Scientist: How does this 67-residue minibinder sit on its target, a probable AsnC-family transcriptional regulator from the Terrabacteria group?

Target: MITAFVLIRPRGNRVQALGEAIAELPQVAEVYSVTGPYDLVALVRLKDVEELDDVVTQGILSLEGVERTETLLAFRAYPRRLLDQGFALGQG

Starting design: SREELRIAASEALNTIMWLRRNGLMPDELRRTARSMVDELQNASDEEHLAIARRYLAIFRDRAERAQ

Structure prediction before any mutation:
């Protein structure tokens, strides 16, 4: 399972409408309004990394009012405790 | 540096997405993309930039050959 964070800059004042639309995409687990140079962050879960095109280009960039996106591939997760747990075997 | 890693990784991802969009992701290249993710997940912090650049070169070469 691959996790990516897609940063979205909407045009104009479409932040809420786009956040709601992006949250409906099947690969998108969560969407947040954030501070900083982008307005929205979408948490995306994929089986294969090339599926990013399906969600980014076909799912997000196709929506009216999306000006720019940037994708951050997550290659290591914290907490490592869940990954390194030797005494909590059923949880992984 | 972190900025160099961000650029190399972002460009590799953009190239992979372009290849997918154009129907240029045969099984071999899909396995290569999976290998990139696996190597990044298992690598030390010092290795990430070199890994990202190596895979970017692979995908960029394939994209250039298709053009």
């Amino acid at each position: 399972m691959i996790t990516a964070f897609v940063l979205i800059r909407p045009r104009g004042n479409r932040v809420q409408a786009l956040g709601e639309a992006i949250a409906e995409l099947p690969q998108v687990a969560e969407v947040y309004s954030v501070t900083g140079p982008y307005d929205l962050v979408a948490l995306v879960r994929l089986k294969d990394v090339e599926e990013l095109d399906d969600v980014v280009t076909q799912g997000i960039l196709s929506l009216e009012g999306v000006e720019r996106t940037e994708t951050l591939l997550a290659f290591r997760a914290y907490p490592r405790r869940l990954l390194d747990q030797g005494f909590a075997l059923g949880q992984g | 540096s972190r900025e160099e890693l961000r650029i190399a990784a972002s460009e590799a991802l953009n190239t992979i997405m372009w290849l997918r969009r154009n129907g240029l992701m045969p099984d071999e290249l899909r396995r290569t993309a999976r290998s990139m993710v696996d190597e990044l997940q298992n690598a030390s912090d010092e290795e990430h930039l070199a890994i990202a650049r190596r895979y970017l070169a692979i995908f960029r070469d394939r994209a250039e050959r298709a053009q």

Colleague: Nothing here has been made or tested; all structures and binding effects are predictions. On binder helix 1, L13, I16 and M17 cover the target's hydrophobic V49, L52, V56 and L73. Binder arginines 20, 21, 30 and 34 meet an acidic target stretch comprising D48, E50, D53 and D54. Binder V37 rests against target I2 and V49, while binder L40, Q41 and H48 gather around target F75.

Scientist: The first candidate changes S to Q at position 10 and R to Q at position 20. S10 grazes target T71; R20 lies against target E50 and D53 and forms a salt bridge with D54. Is the target held more firmly?

Colleague: No, less firmly in the prediction, so the starting design remains the incumbent, our best so far. No reliable pose emerges. Losing a positive charge beside acidic residues may hurt, but the substitutions cannot be judged separately.

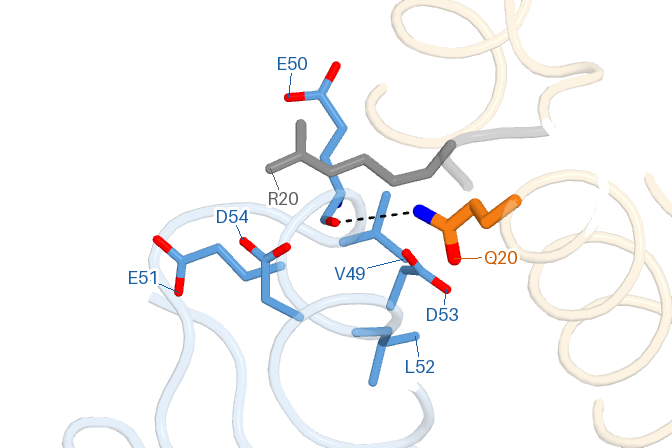
R to Q at position 20, with the old side chain gray, the new one orange, and target residues including E50, D53 and D54 blue. In every panel, a dashed line is a polar contact in that particular model; the text goes by what most predictions agree on, which may be fewer bonds.

Scientist: How does P to S at position 26 look for binding? This loop proline has no lasting target contact.

Colleague: Promising: predicted binding improves, making this the incumbent. Serine has no lasting contact either, but binder R30 gains contact with target D48, while binder V37 loses target V49. A more flexible loop may let helix 2 settle differently.

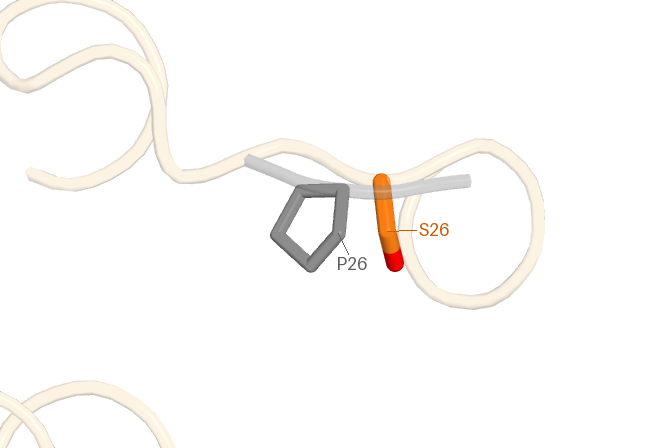
P to S at position 26, with no target residue near enough to draw.

Scientist: Is R to G at position 21 expected to increase affinity? In the incumbent, this helix 1 arginine forms a salt bridge with target D53 and a hydrogen bond with T57.

Colleague: No; essentially no change is expected, and R21 stays. Glycine only brushes target D53. The arginine's bonds may add little overall, perhaps because water competes for the same groups.

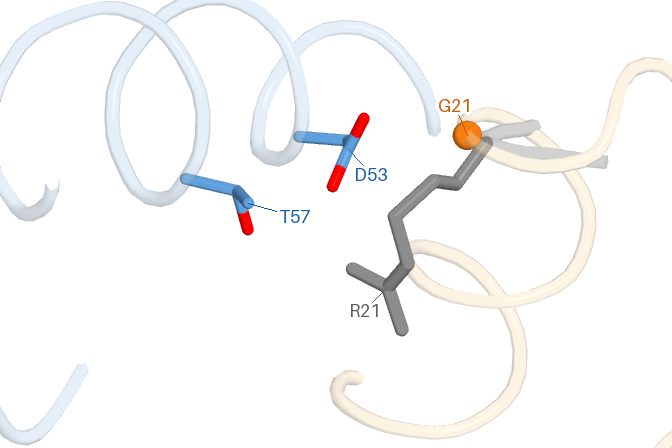
R to G at position 21, beside target D53 and T57.

Scientist: On helix 2, R30 touches target D48 and forms a salt bridge with E50. I'm curious whether R to L at position 30 tightens the hold.

Colleague: No, the modelled hold is far weaker. Leucine still touches target E50 but cannot pair with its charge, a likely cause. Binder V37 regains target V49, but binder I16 loses its packing against target V49 and E50, as does binder R21 against target D53.

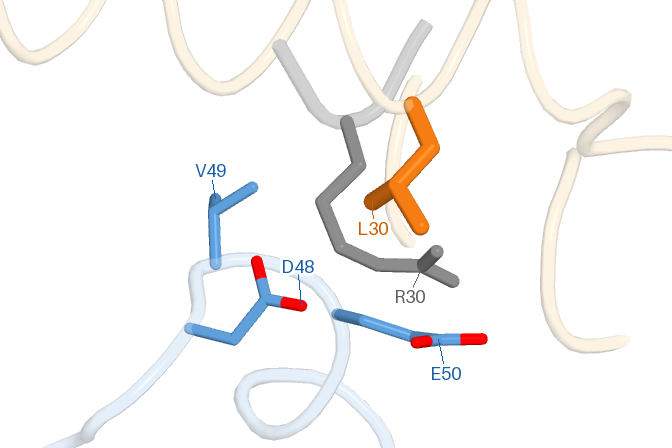
R to L at position 30, with target D48, V49 and E50.

Scientist: How does L to F at position 13 look? This helix 1 leucine rests on target L73.

Colleague: Poor; predicted binding deteriorates sharply, and the binder cannot be placed with confidence. Phenylalanine is also hydrophobic, so the trouble may be fitting its larger, rigid ring.

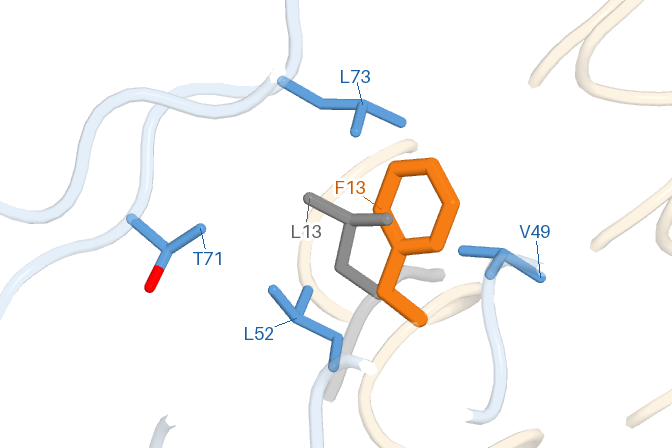
L to F at position 13, among target V49, L52, T71 and L73.

Scientist: Should A to Y at position 33 raise affinity? The helix 2 alanine just reaches target V49.

Colleague: No; a large decrease is expected, with no dependable pose. Alanine's light contact might suggest room to grow, but the space is probably too tight for tyrosine.

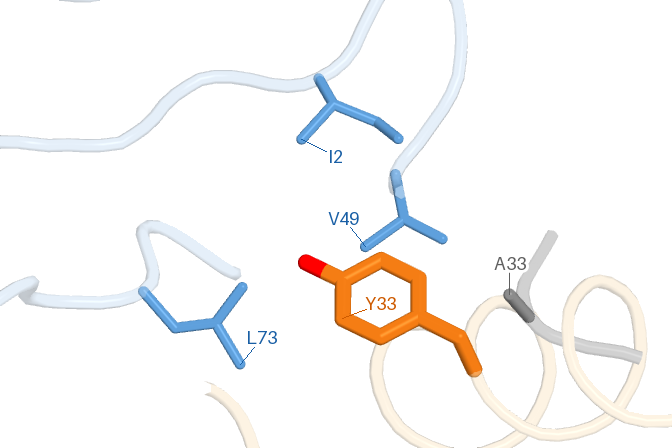
A to Y at position 33, near target I2, V49 and L73.

Scientist: M17, on helix 1, lies against target L52, D53 and V56. Does M to I at position 17 give a firmer grip?

Colleague: No, the predicted grip is much looser, and the placement is uncertain. Isoleucine branches close to the backbone and may be unable to follow the surface as slender methionine does.

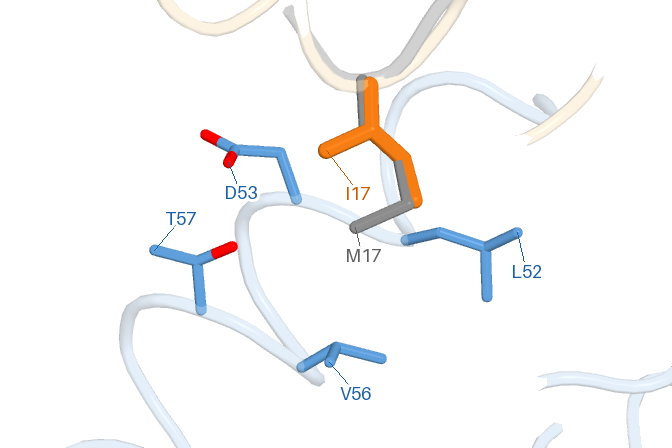
M to I at position 17, with target L52, D53, V56 and T57.

Scientist: How about S to G at position 1 together with A to M at position 9? Neither the terminal serine nor the helix 1 alanine consistently touches the target.

Colleague: Promising: computed binding improves, and both substitutions join the incumbent. G1 makes no regular contact, M9 lightly touches target L73, and binder M17 loses target V56. M9 may extend the hydrophobic face, though neither substitution can take sole credit.

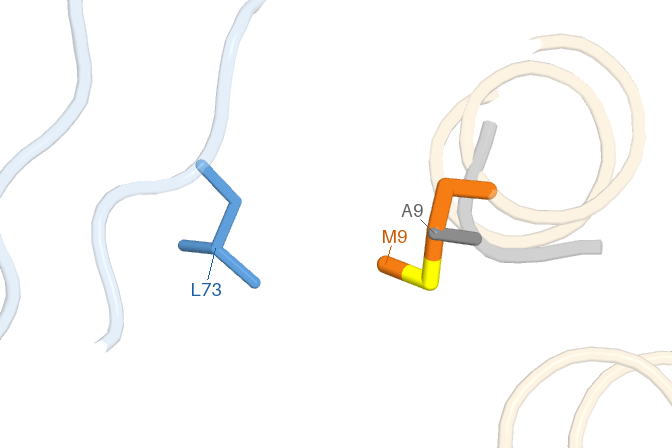
A to M at position 9, beside target L73.

Scientist: Is E to G at position 46 expected to increase affinity? This helix 3 glutamate has no persistent target contact.

Colleague: No; about the same affinity is expected, so E46 stays. Glycine does not engage the target either, suggesting that this position matters little to the interface.

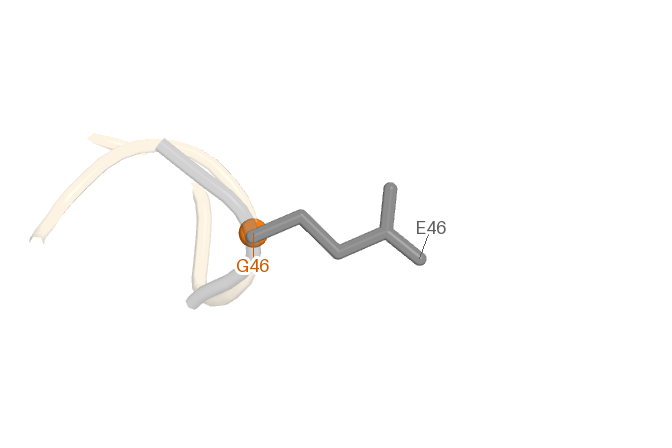
E to G at position 46, with no target residue close enough to show.

Scientist: Consider R to D at position 30 with Q to Y at position 41, both on helix 2. R30 contacts target D48 and pairs with E50; Q41 rests on target F75 and has a backbone hydrogen bond to R76. Is binding firmer?

Colleague: No, it is predicted to be far weaker, without a trustworthy pose. Aspartate probably repels the target's acidic patch, consistent with the loss when leucine removes the same positive charge. The tyrosine's share is unknown.

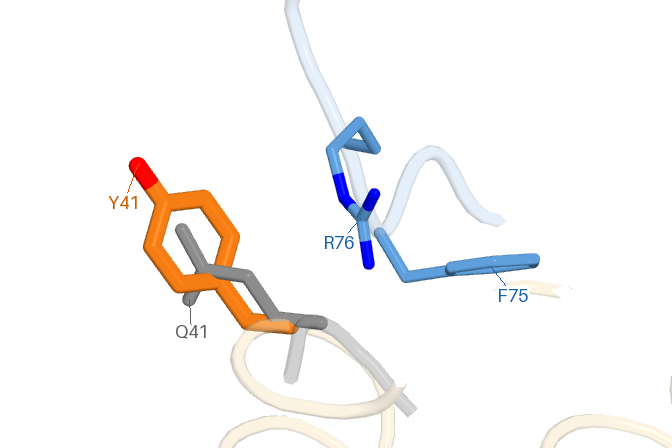
Q to Y at position 41, with target F75 and R76.

Scientist: How does M to F at position 17 look? The methionine now contacts target L52 and D53.

Colleague: Poor; modelled binding falls steeply, although phenylalanine keeps both contacts. Binder L5 gains target F75, and target V49 trades binder I16 for V37. The ring may shift the helices unfavorably, but the contacts alone do not explain so large a loss.

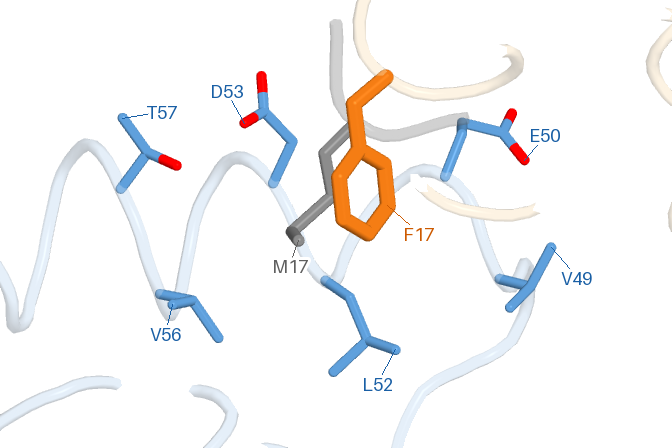
M to F at position 17, with target residues including V49, L52 and D53.

Scientist: Would M to R at position 17, replacing that same methionine against target L52 and D53, increase affinity?

Colleague: No; a large drop is expected. Arginine keeps those contacts, adds target V56 and hydrogen-bonds to target T57, while binder R21 loses its own bond to T57. Partly burying a charge may be costly. All three replacements suggest a site suited to a flexible, unbranched, uncharged side chain.

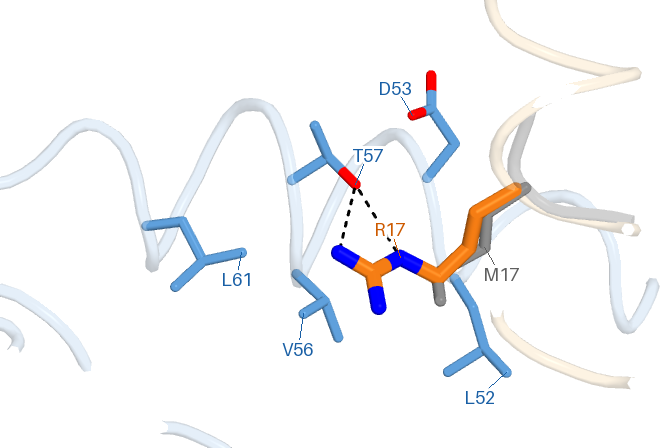
M to R at position 17, with target L52, D53, V56, T57 and L61.

Scientist: R20 now touches target D53 and forms salt bridges with E50 and D54. Does R to V at position 20 leave the target bound more firmly?

Colleague: No, far less firmly, by prediction. Valine touches target E50 and D53 but forms neither bridge. Binder I16 and M25 lose target E50, and binder R21 loses packing against target D53. Binder L13 and M17 gain target T71 and V56, respectively, which apparently cannot offset the missing charge.

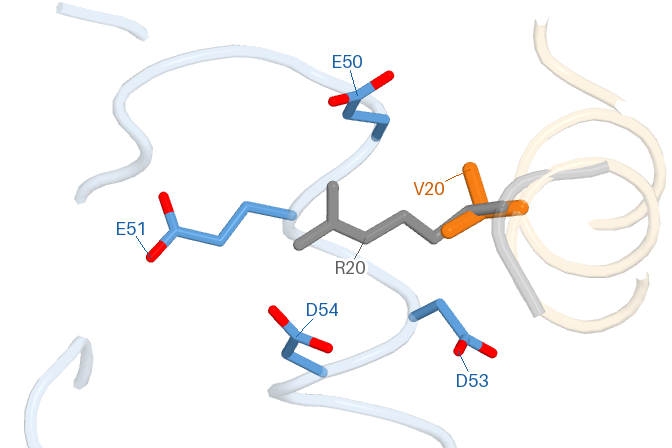
R to V at position 20, facing target E50, E51, D53 and D54.

Scientist: How does L to F at position 19 look for binding? This helix 1 leucine makes no sustained target contact.

Colleague: Promising: predicted binding improves, and this candidate becomes the incumbent. F19 also stays off the interface. Binder M17 regains target V56 and binder V37 regains target V49, while binder R20 loses its bridge to target E50. The benefit is probably indirect, perhaps through the binder's own packing.

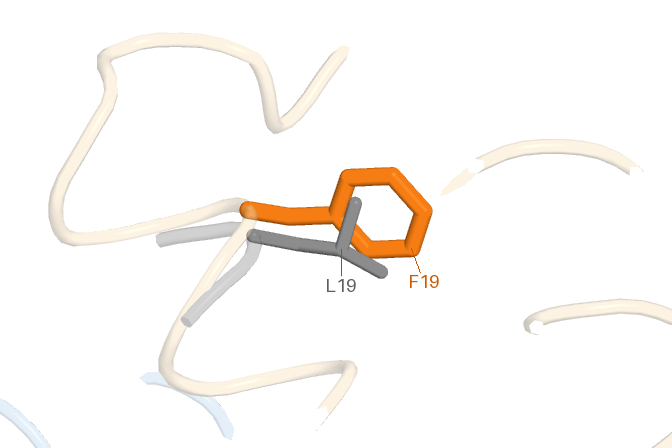
L to F at position 19, with no target residue within drawing range.

Scientist: Should I to R at position 16, with M to D at position 25, increase affinity? I16 on helix 1 contacts target V49 and E50, and M25 in the loop also touches that glutamate.

Colleague: No; a large decrease is expected, and the pose is unresolved. Arginine may cover target V49 poorly, and aspartate may repel target E50. Either or both could be responsible.

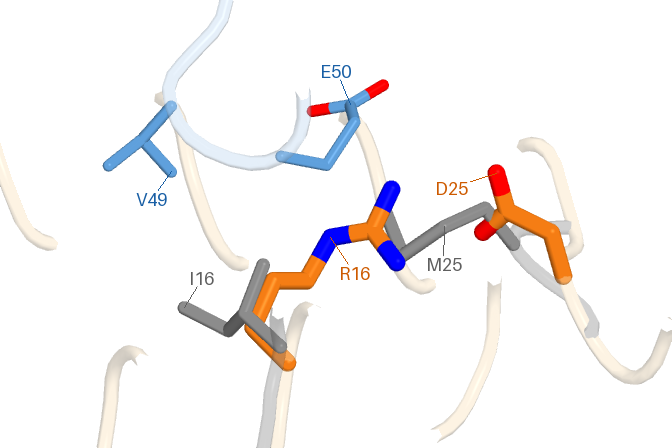
I to R at position 16 and M to D at position 25, laid onto the earlier design's pose beside target V49 and E50.

Scientist: I'm curious whether A to I at position 43 strengthens binding. This loop alanine only skims target R76.

Colleague: No, computed binding is much weaker. Isoleucine skims the same residue, so the contacts offer no explanation. Possibly the loop accommodates a branched side chain badly.

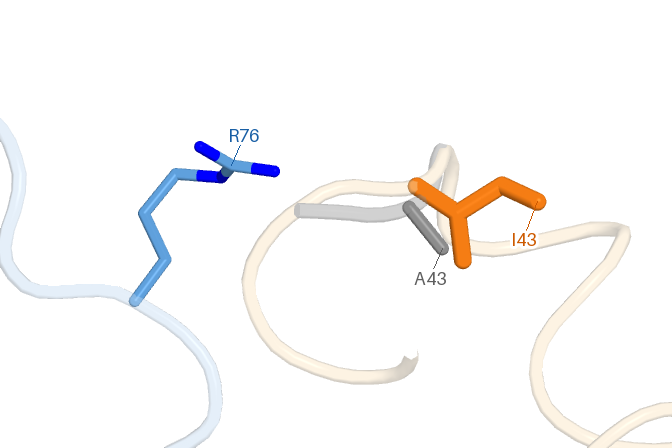
A to I at position 43, next to target R76.

Scientist: And how does L to D at position 13 look? The leucine currently sits against target L52 and L73.

Colleague: Poor; predicted binding deteriorates greatly, with no convincing placement. Aspartate would put a charge against a nonpolar surface. Taken with phenylalanine, this suggests that both size and hydrophobicity matter here.

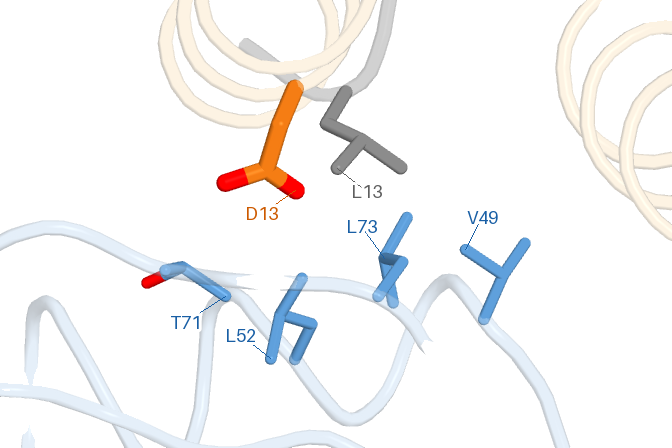
L to D at position 13, among target V49, L52, T71 and L73.

Scientist: Is M to I at position 9, with Q to V at position 41, expected to raise affinity? Both residues now contact target F75, and Q41 has its backbone hydrogen bond to target R76.

Colleague: No; a decrease is expected. I9 touches target L73 and F75, while V41 keeps the backbone bond but loses F75. That loss may matter, or these beta-branched residues may suit helices less well; their effects cannot be separated.

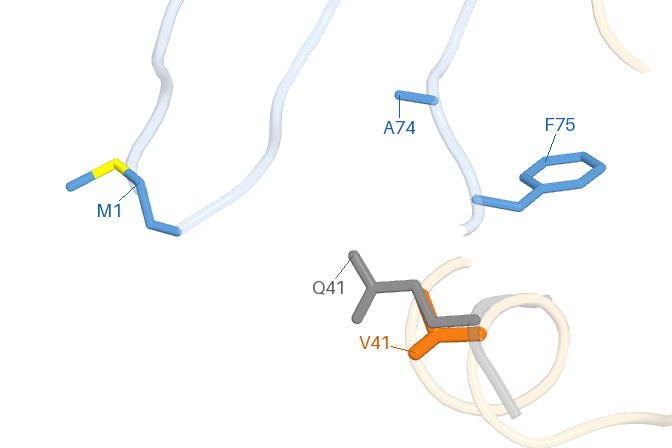
Q to V at position 41, with target M1, A74 and F75.

Scientist: V37, on helix 2, contacts target I2 and V49. Does V to F at position 37 hold the target more firmly?

Colleague: No, far less firmly in the prediction. The ring keeps target V49 and reaches L73 and F75 but loses I2, and binder M17 loses target V56. Its bulk may disturb the surrounding fit.

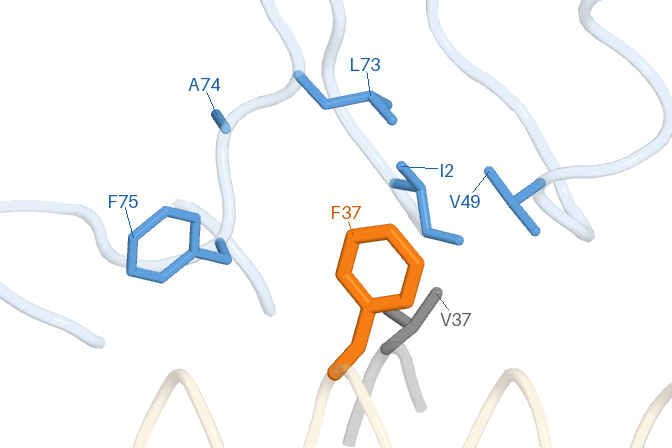
V to F at position 37, with target I2, V49, L73, A74 and F75.

Scientist: Which design comes out best overall?

Colleague: The one carrying S to G at position 1, A to M at position 9, L to F at position 19 and P to S at position 26. It is predicted to bind far better than the start, with a confidently modelled interface.

Final design: GREELRIAMSEALNTIMWFRRNGLMSDELRRTARSMVDELQNASDEEHLAIARRYLAIFRDRAERAQ

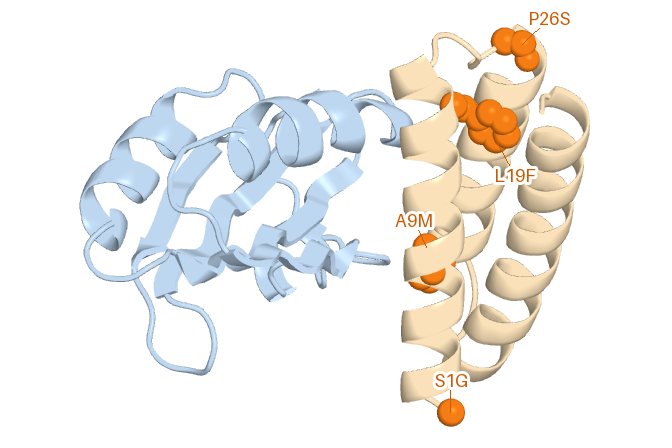
The whole final complex, with the target pale blue, the binder pale orange, and side chains that differ from the start as orange spheres.

Scientist: What does this target want from a binder?

Colleague: The predictions favor a closely fitted hydrophobic center bordered by positive charge. In the binder, that means leucine at 13 against target L52 and L73, flexible methionine at 17 against target L52 and V56, compact valine at 37 against target I2 and V49, and small residues at 33 and 43. Binder arginines at 20 and 30 pair with target D54 and E50, whereas the one at 21 appears dispensable.

Binder I16 and M25 near target E50, and binder M9 and Q41 on target F75, also look worth keeping, though the evidence comes from paired substitutions. Predicted gains can arise outside the contact surface too, as at binder positions 19 and 26. The predictions disfavor aromatic rings at binder positions 13, 17, 33 and 37, charges in the hydrophobic center, and removing the arginines at 20 and 30.